Antibody variants against a Pseudonocardia DUF3024 protein

The surface covered by this antibody centred on the C-terminal loop of its target, a DUF3024 domain-containing protein from Pseudonocardia. On one side of that loop, the heavy chain lay over a strand bearing charged side chains and reached toward a helix. On the other, the light chain covered a patch of strands and loops.

The target sequence was: MPMPKEYQPLLSRWCAERVPEQARGSLQVAYTIHGDEITIVERRPPTYPELNSAWSATPVARLRYNAPEKGLWRIYLPTGGDEPGWKRYDHSPASTLEPLLDEIAADPTSIFWG

The binder was an antibody Fv, with these starting heavy and light variable domains: VH: QVQLQESGPGLVKPSETLSLTCTVSGFSVSAYNSHWVRQAPGKGLEWLGVIRRSGSTNYNTPFTSRLTISVDTSKNQFSLKLSSVTAADTAVYYCARGYNGGFGHWGQGTLVTVSS VL: EIVLTQSPDFQSVTPKEKVTITCRASQSVDFLLHWYQQKPDQSPKLLIKHASELLSGIPSRFSGSGSGTDFTLTINSLEAEDAATYYCQQRNQLPLTFGQGTKLEIK

Predicted starting complex, target first:
Amino acid sequence: MPMPKEYQPLLSRWCAERVPEQARGSLQVAYTIHGDEITIVERRPPTYPELNSAWSATPVARLRYNAPEKGLWRIYLPTGGDEPGWKRYDHSPASTLEPLLDEIAADPTSIFWG
Amino acid sequence: QVQLQESGPGLVKPSETLSLTCTVSGFSVSAYNSHWVRQAPGKGLEWLGVIRRSGSTNYNTPFTSRLTISVDTSKNQFSLKLSSVTAADTAVYYCARGYNGGFGHWGQGTLVTVSS
Amino acid sequence: EIVLTQSPDFQSVTPKEKVTITCRASQSVDFLLHWYQQKPDQSPKLLIKHASELLSGIPSRFSGSGSGTDFTLTINSLEAEDAATYYCQQRNQLPLTFGQGTKLEIK
Repeated sequence: MPMPKEYQPLLSRWCAERVPEQARGSLQVAYTIHGDEITIVERRPPTYPELNSAWSATPVARLRYNAPEKGLWRIYLPTGGDEPGWKRYDHSPASTLEPLLDEIAADPTSIFWG
Repeated sequence: QVQLQESGPGLVKPSETLSLTCTVSGFSVSAYNSHWVRQAPGKGLEWLGVIRRSGSTNYNTPFTSRLTISVDTSKNQFSLKLSSVTAADTAVYYCARGYNGGFGHWGQGTLVTVSS
Repeated sequence: EIVLTQSPDFQSVTPKEKVTITCRASQSVDFLLHWYQQKPDQSPKLLIKHASELLSGIPSRFSGSGSGTDFTLTINSLEAEDAATYYCQQRNQLPLTFGQGTKLEIK
């Protein structure tokens, strides 16, 4: 099922809102879209820029558009190091996109942001 | 290098307020969630609460009426206040940085004794 | 509140032996279980997150396994420096909780 293009401005604004003004030089929140999945990442400057100048991209959450749930999304958590798996976040039911973004932002168990 | 360090009085009288500050360096307190954990002498670890980079807080159930966690971004510090202390609040208090699902960096810990 | 019960509370161990520590949760914590090591007079040190993900810089003799309610930390060839107290922690729901600890001593 194709993803509505209007989600891109929503996700861009939501990601920008995750970063306090004081942290903008050392933290970014970004998203990628691949098929029916949205992946939220945190990006931070390299610890040793002389060795690696690229900012990191650490997965925070994935939203998966699930066809059996008829246009509903679910949140998934990363489950591993270099080859991350994804496991369903069971504290939220399947839902439209915005309530799930709200859940990730609120982070009620401190699992998404730490 | 990432560092956290607790500071505050080591002795607090019963019924008064225990007040501690965690000073961080090598990162901005505004870019991470900040936690407090304590350990009574000879006992295990007890999570006290969190202040998120959003400013929101959550406290462990026994402490919801007595605990306040706050942040001062200008000093790169976050703080703990625990009111109405008793001898049961005697413990080593740790601050910890939340990142990537875990507590990867901790302060050295500071012992606070509640005694007359 | 999720209660974590570790076994054993205490174990006296010989270097080079395999050591197994268990953590049982009162309800499912999925994979959201971490292990910390605490040596005397030191802060806890995160060893393993998400049940089995070994942190960078932790010796490969440490491993973790389990999901749901039953979890295991294994030290495959104990070194003297591994004498410490080990704690499991769940992050599936607030309040965050720790197990009561398992103390390992060298014989």

All structures and binding outcomes described here were computed, and none was measured in an assay. Residues are numbered sequentially along each chain, without an antibody numbering scheme. Binder residues are labelled heavy or light, and all others belong to the target. Each variant was made from, and compared with, the best design so far, called the template.

In the starting model, heavy N33 and heavy H35 hydrogen bonded to the backbone of the target's last residue, G114, while heavy R52 and light R91 bonded to earlier parts of the same loop. Heavy A31, Y32 and Y99 gathered around target R44, and heavy R53 formed a salt bridge with target E42. Light F31 and L32 provided a nonpolar surface against target L77.

The first variant, heavy Y32S/light R91T, was predicted to weaken binding greatly. In the template, heavy Y32 in CDR-H1 lay against target R44 and hydrogen bonded to it, and light R91 in CDR-L3 bonded to the backbone of target S110. The variant could not be placed reliably on the target, so its contacts were unknown. Serine and threonine are polar but short, and may have been unable to reach those partners, although the loss could not be assigned to either replacement.

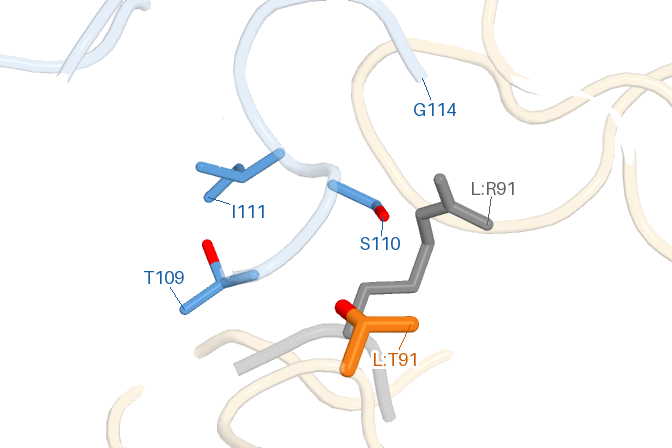
Light R91T is shown near target T109, S110, I111 and G114, with the old side chain in gray, the new one in orange and target residues in blue. The close-ups each come from a single predicted structure, whose polar contacts are dashed; only those that persist from model to model count as bonds in the text.

Modelling suggested that, with heavy S28L/G101S, the binder gained affinity for the target. Heavy S28 in CDR-H1 had made no consistent contact, and the leucine only grazed target Q22, A23 and S26. In CDR-H3, heavy S101 brushed target I111 and G114, much as the glycine had. Elsewhere, heavy A31 settled against target L27. These modest changes did not clearly explain the gain or show which replacement supplied it. The variant became the template.

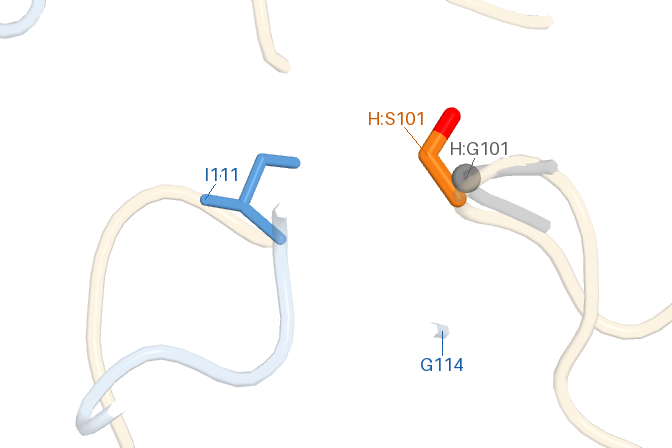
Heavy G101S is shown beside target I111 and G114.

For heavy A31W/H35L, predicted affinity fell far below that of the template. Heavy A31 had rested against target L27 while its backbone hydrogen bonded to target R44, and heavy H35 had bonded to the backbone of target G114. No dependable bound structure emerged. Tryptophan may have been too bulky for the space around the alanine, and a leucine side chain cannot hydrogen bond as histidine does. Either problem, or both, could have been responsible.

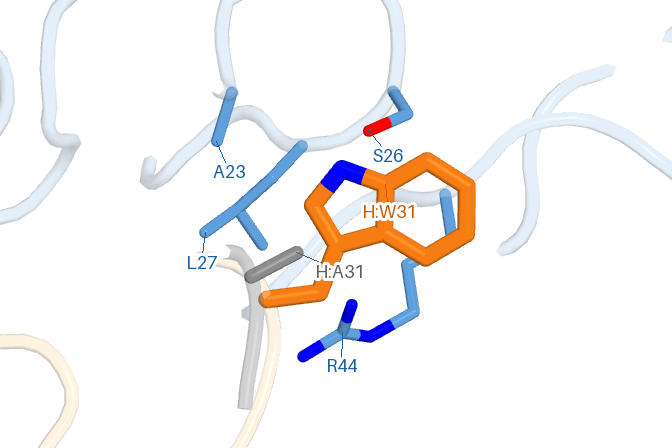
Heavy A31W is laid onto the template's pose, with target A23, S26, L27 and R44.

Light R91L, made alone, weakened predicted binding. The arginine's hydrogen bond to the backbone of target S110 gave way to leucine packing against target I111, and light D30 gained contact with target K87. The added packing apparently did not make up for the missing bond. A backbone polar group gives up water when an interface covers it, so leaving it without a partner can be costly. The template kept its arginine.

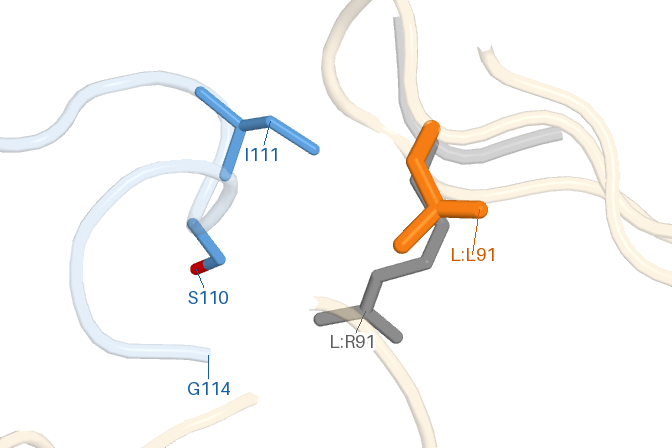
Light R91L is shown with target S110, I111 and G114.

With heavy N33G/H35L, modelling indicated a large loss of affinity. Both original CDR-H1 residues had hydrogen bonded to the backbone of target G114, and heavy N33 had also packed against it. The variant's position on the target was too uncertain to read contacts from. Neither glycine nor leucine has a polar side chain, so a loss of hold on the target's terminus was a reasonable inference. Heavy H35L had now appeared in two poor variants, but its own effect was isolated in neither.

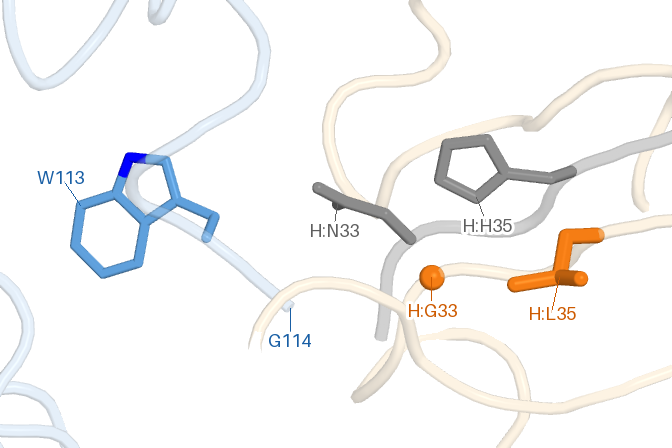
Heavy N33G/H35L is shown next to target W113 and G114.

The next variant carried heavy L28S, and its computed affinity roughly matched the template's. The leucine had skimmed target Q22, A23 and S26, whereas the restored serine skimmed only S26. This reversion left heavy G101S as the sole difference from the starting antibody, which suggested that the earlier gain had come mainly from that replacement. Serine is less flexible than glycine and may have steadied CDR-H3, although the contacts did not establish this. The template stayed as it was, with heavy L28.

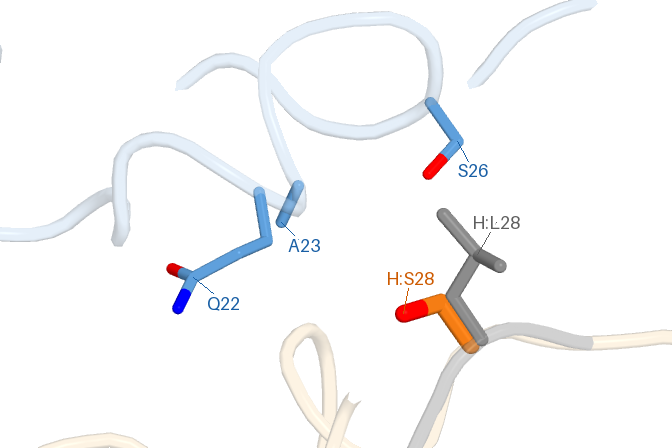
Heavy L28S is shown alongside target Q22, A23 and S26.

Heavy N100H/light E53Q was predicted to strengthen binding. Heavy N100 in CDR-H3 had made only glancing contact with target T58. The histidine packed against target E42, T58 and W113, and hydrogen bonded to E42 and to the backbone of target F112. Its ring combines a flat face with polar nitrogens, which seemed well suited to a site containing both acidic and aromatic groups.

In CDR-L2, light E53 had lain against target G80 and G81. The glutamine stayed against G80 and added a hydrogen bond to the backbone of target T79; an amide can donate such a bond, whereas a charged glutamate side chain can only accept. Nearby, light D30 gained packing and a salt bridge with target K87, and light F31 lost contact with target L77. Both replacements made new interactions, so the credit could not be divided, and both entered the template.

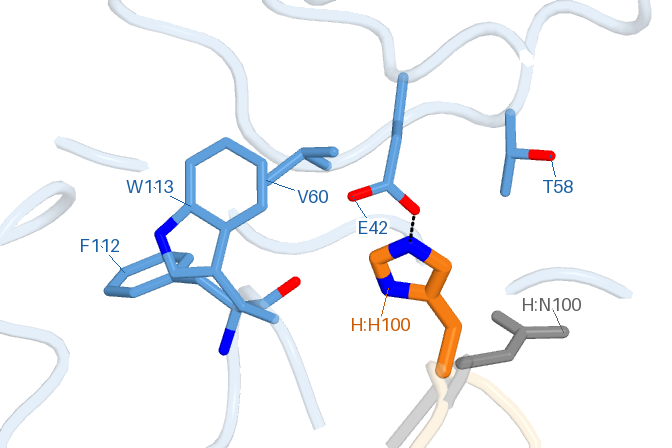
Heavy N100H is shown among target E42, T58, V60, F112 and W113.

Modelling suggested that heavy L28I/N33R cost the binder much of its affinity. Heavy L28 had been at the fringe, near target Q22, A23 and S26, while heavy N33 had packed against target G114 and bonded to its backbone. The calculation gave no trustworthy arrangement for the new complex. Since heavy position 28 had accepted both leucine and serine, suspicion fell more on the arginine, which may have been too long for the asparagine's place.

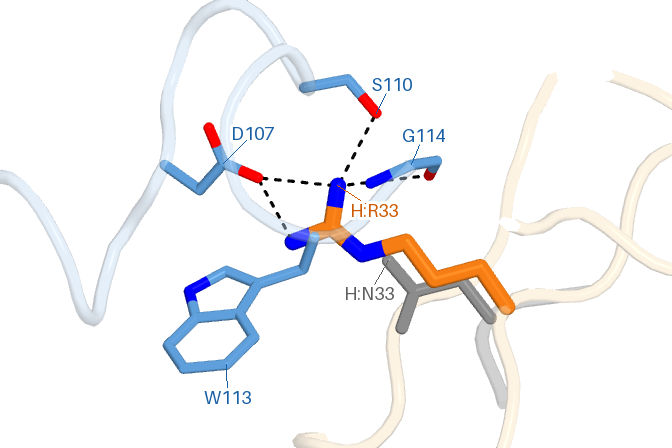
Heavy N33R is shown with target D107, S110, W113 and G114.

In the variant heavy N33R/light F31W, predicted affinity dropped steeply relative to the template. The replacements removed the asparagine bonded to target G114 and enlarged the CDR-L1 ring that lay on target T79 and K87. Again, no binding geometry could be assigned with confidence. The recurrence of heavy N33R added to the case against it, but the larger tryptophan ring could also have contributed.

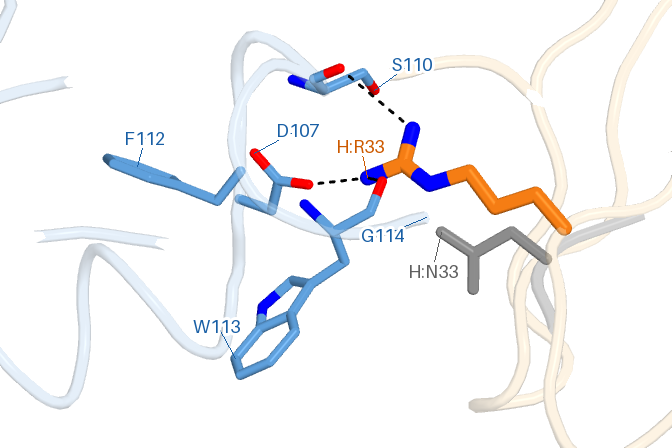
Heavy N33R is shown near target D107, S110, F112, W113 and G114.

Heavy A31S left predicted binding essentially unchanged. The serine preserved the backbone hydrogen bond to target R44 and added packing against target L27, a contact the alanine lacked in this template. Because the bond came from the binder's main chain, another small residue could plausibly serve just as well. The extra packing brought no evident benefit, and the alanine was retained.

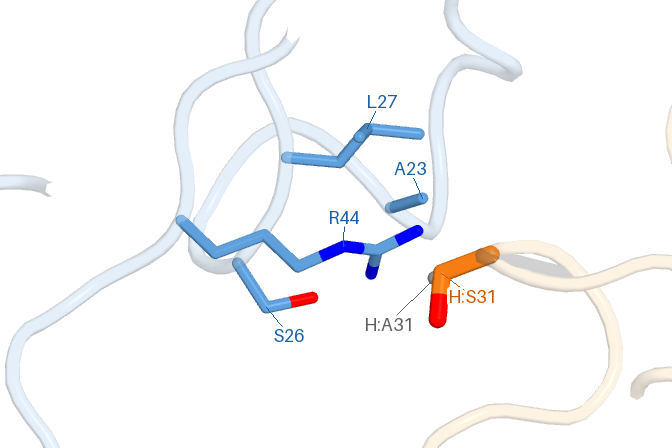
Heavy A31S is shown beside target A23, S26, L27 and R44.

With light R91Q, the modelled binder gained affinity. Glutamine kept the hydrogen bond to the backbone of target S110 that arginine had made and leucine had lacked. Around it, heavy H100 gained a backbone-to-backbone hydrogen bond with target W113 and light L94 came against target S110, while heavy N33 lost its packing on target G114. A shorter, neutral donor may have let the terminal loop sit more comfortably between the chains while still satisfying its backbone. This variant became the template.

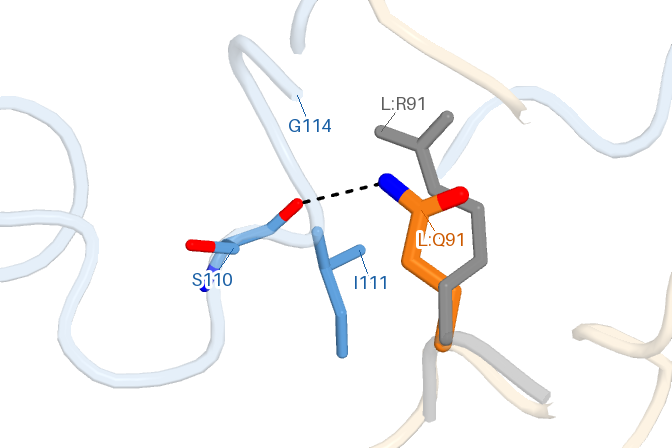
Light R91Q is shown next to target S110, I111 and G114.

For light F31L/Q53I, computed affinity decreased relative to the template. In that template, light F31 spanned target L77, T79 and K87, but the leucine reached only T79. Isoleucine at light position 53 lay against target G80, as the glutamine had. Light L32 picked up contact with target L77, and the hydrogen bond from light H50 moved from the backbone of target T79 to that of G80. Losing the broad aromatic ring offered a plausible explanation, though the isoleucine and the shifted bond could also have mattered. Neither replacement was kept.

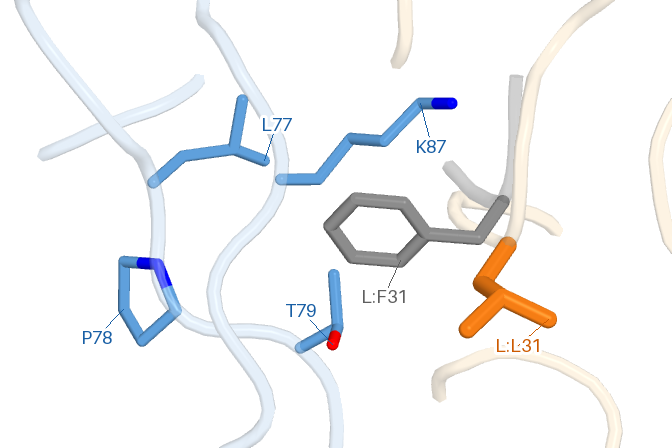
Light F31L is shown with target L77, P78, T79 and K87.

Light N92Q was predicted to weaken binding. The CDR-L3 asparagine had hydrogen bonded to target H91 through both its backbone and its side chain. Glutamine lost those bonds and made only faint contact with target H91, T109 and I111. Heavy H35 regained a bond to the backbone of target G114, absent from the template by then, but this did not offset the loss. Glutamine carries the same amide one carbon farther out, so the result pointed to a need for the proper reach. The asparagine stayed.

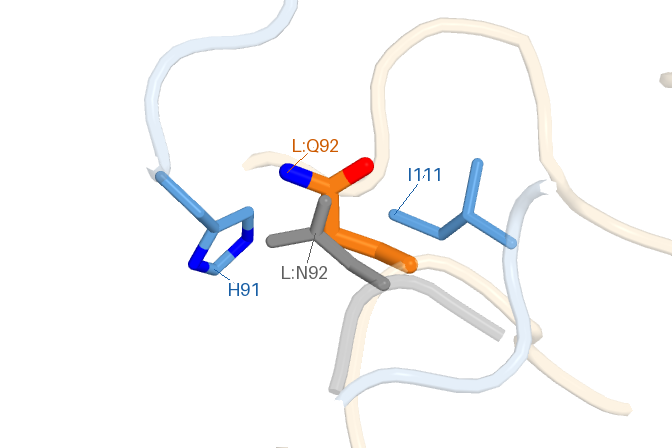
Light N92Q is shown near target H91 and I111.

Modelling suggested that, with heavy R53P/H100L, the binder lost a great deal of affinity. Heavy R53 in CDR-H2 had stretched across target P20, L27 and W113 and paired with target E42, despite lying near the like charge of target R44. Heavy H100 had bonded to E42 and to the backbones of target F112 and W113. The variant had no reliable placement. Neither new side chain could offer E42 a polar partner, and proline might also have distorted its loop, but these effects could not be separated.

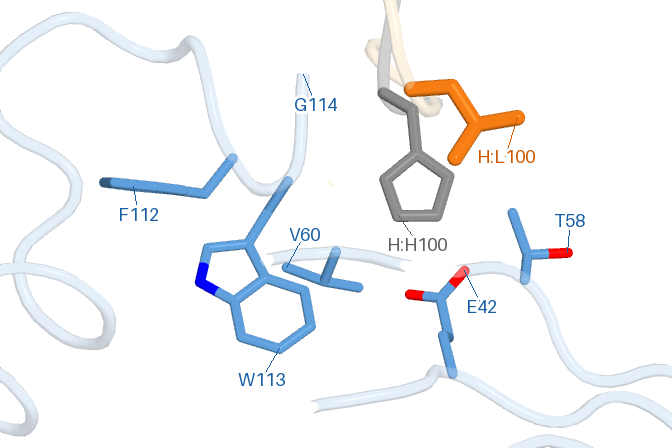
Heavy H100L is shown among target E42, T58, V60, F112, W113 and G114.

With heavy G98E/light Q53G, predicted affinity was much lower than the template's. Heavy G98 in CDR-H3 had sat just within reach of target W113 and G114, and the glutamate packed against target S110 instead. The surrounding hydrogen bonds were rearranged: heavy N33 switched from the backbone of target G114 to that of W113, heavy R52 switched from the backbone of target D107 to S110, and heavy H100 lost its main-chain bond to target W113. Heavy Y32 also came against target G114.

At light position 53, packing against target G80 dwindled to marginal contact with G80 and G81. A charged side chain in place of heavy G98 may have displaced the terminal loop, while the new light-chain glycine may have loosened its own part of the interface. The template was unchanged.

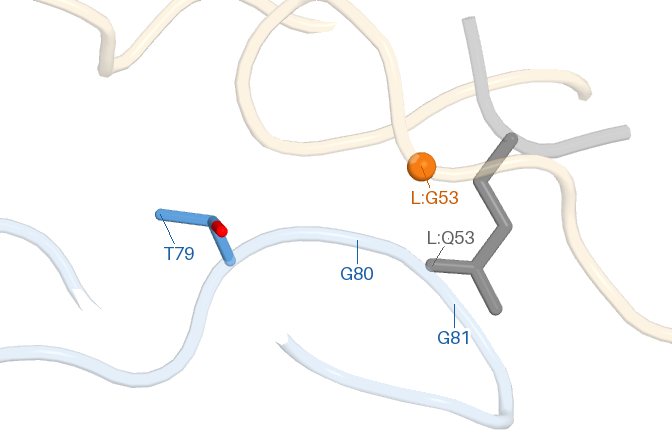
Light Q53G is shown alongside target T79, G80 and G81.

Heavy A31G left predicted binding about where it was. Glycine made the same backbone hydrogen bond to target R44 as alanine. Together with the serine variant, this suggested that the main chain did most of the work at this position. The template kept its alanine.

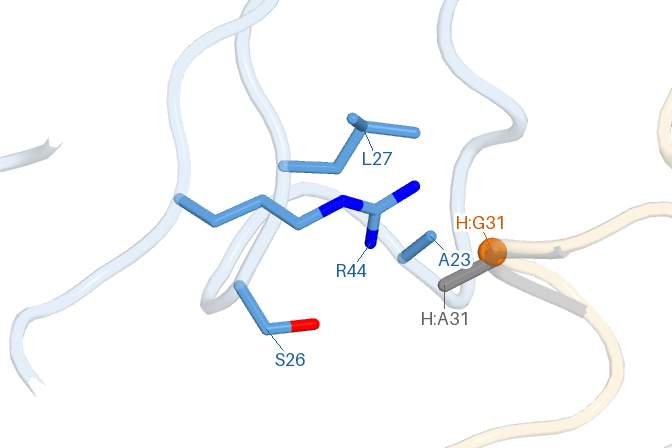
Heavy A31G is shown with target A23, S26, L27 and R44.

The best design overall was the template that followed light R91Q. It carried heavy S28L/N100H/G101S and light E53Q/R91Q, had a confidently modelled interface, and was predicted to bind far better than the starting antibody.

Its sequence was: VH: QVQLQESGPGLVKPSETLSLTCTVSGFLVSAYNSHWVRQAPGKGLEWLGVIRRSGSTNYNTPFTSRLTISVDTSKNQFSLKLSSVTAADTAVYYCARGYHSGFGHWGQGTLVTVSS VL: EIVLTQSPDFQSVTPKEKVTITCRASQSVDFLLHWYQQKPDQSPKLLIKHASQLLSGIPSRFSGSGSGTDFTLTINSLEAEDAATYYCQQQNQLPLTFGQGTKLEIK

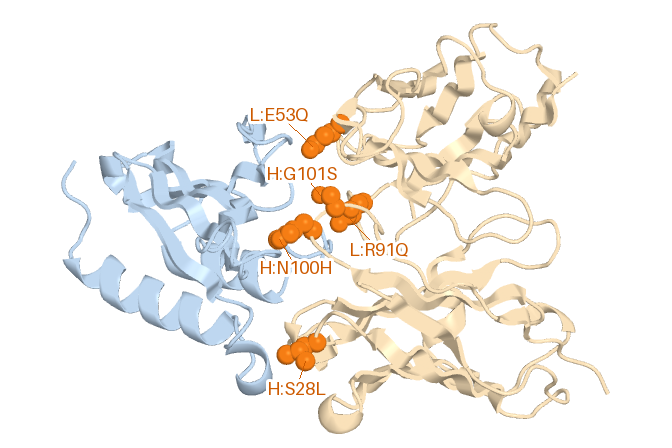
The whole final complex is shown with the target in pale blue, the binder in pale orange and the side chains that differ from the start as orange spheres.

Overall, the predictions favored a binder that met the backbone of the target's terminal loop with polar side chains of suitable length: asparagine at heavy 33, histidine at heavy 100 and glutamine at light 91, supported by heavy R52. Heavy R53 and H100 supplied partners for target E42, and heavy Y32 and Y99 lay against target R44. On the light-chain side, the favored design had asparagine at light 92 for target H91, phenylalanine at light 31 across target L77, T79 and K87, and glutamine at light 53 beside target G80. Serine appeared helpful at heavy 101. Heavy 28 accepted serine or leucine, and heavy 31 accepted alanine, serine or glycine.

The clearest things to avoid, from single replacements, were a nonpolar leucine at light 91 and a longer amide at light 92. Paired replacements argued, with less certainty about each position, against bulk at heavy 31, arginine or glycine at heavy 33, leucine at heavy 35, glutamate at heavy 98, shrinking the aromatic residues at heavy 32 and light 31, and removing the polar partners of target E42. Across this surface, the predictions favored keeping well-placed hydrogen bonds over trading them for nonpolar contact.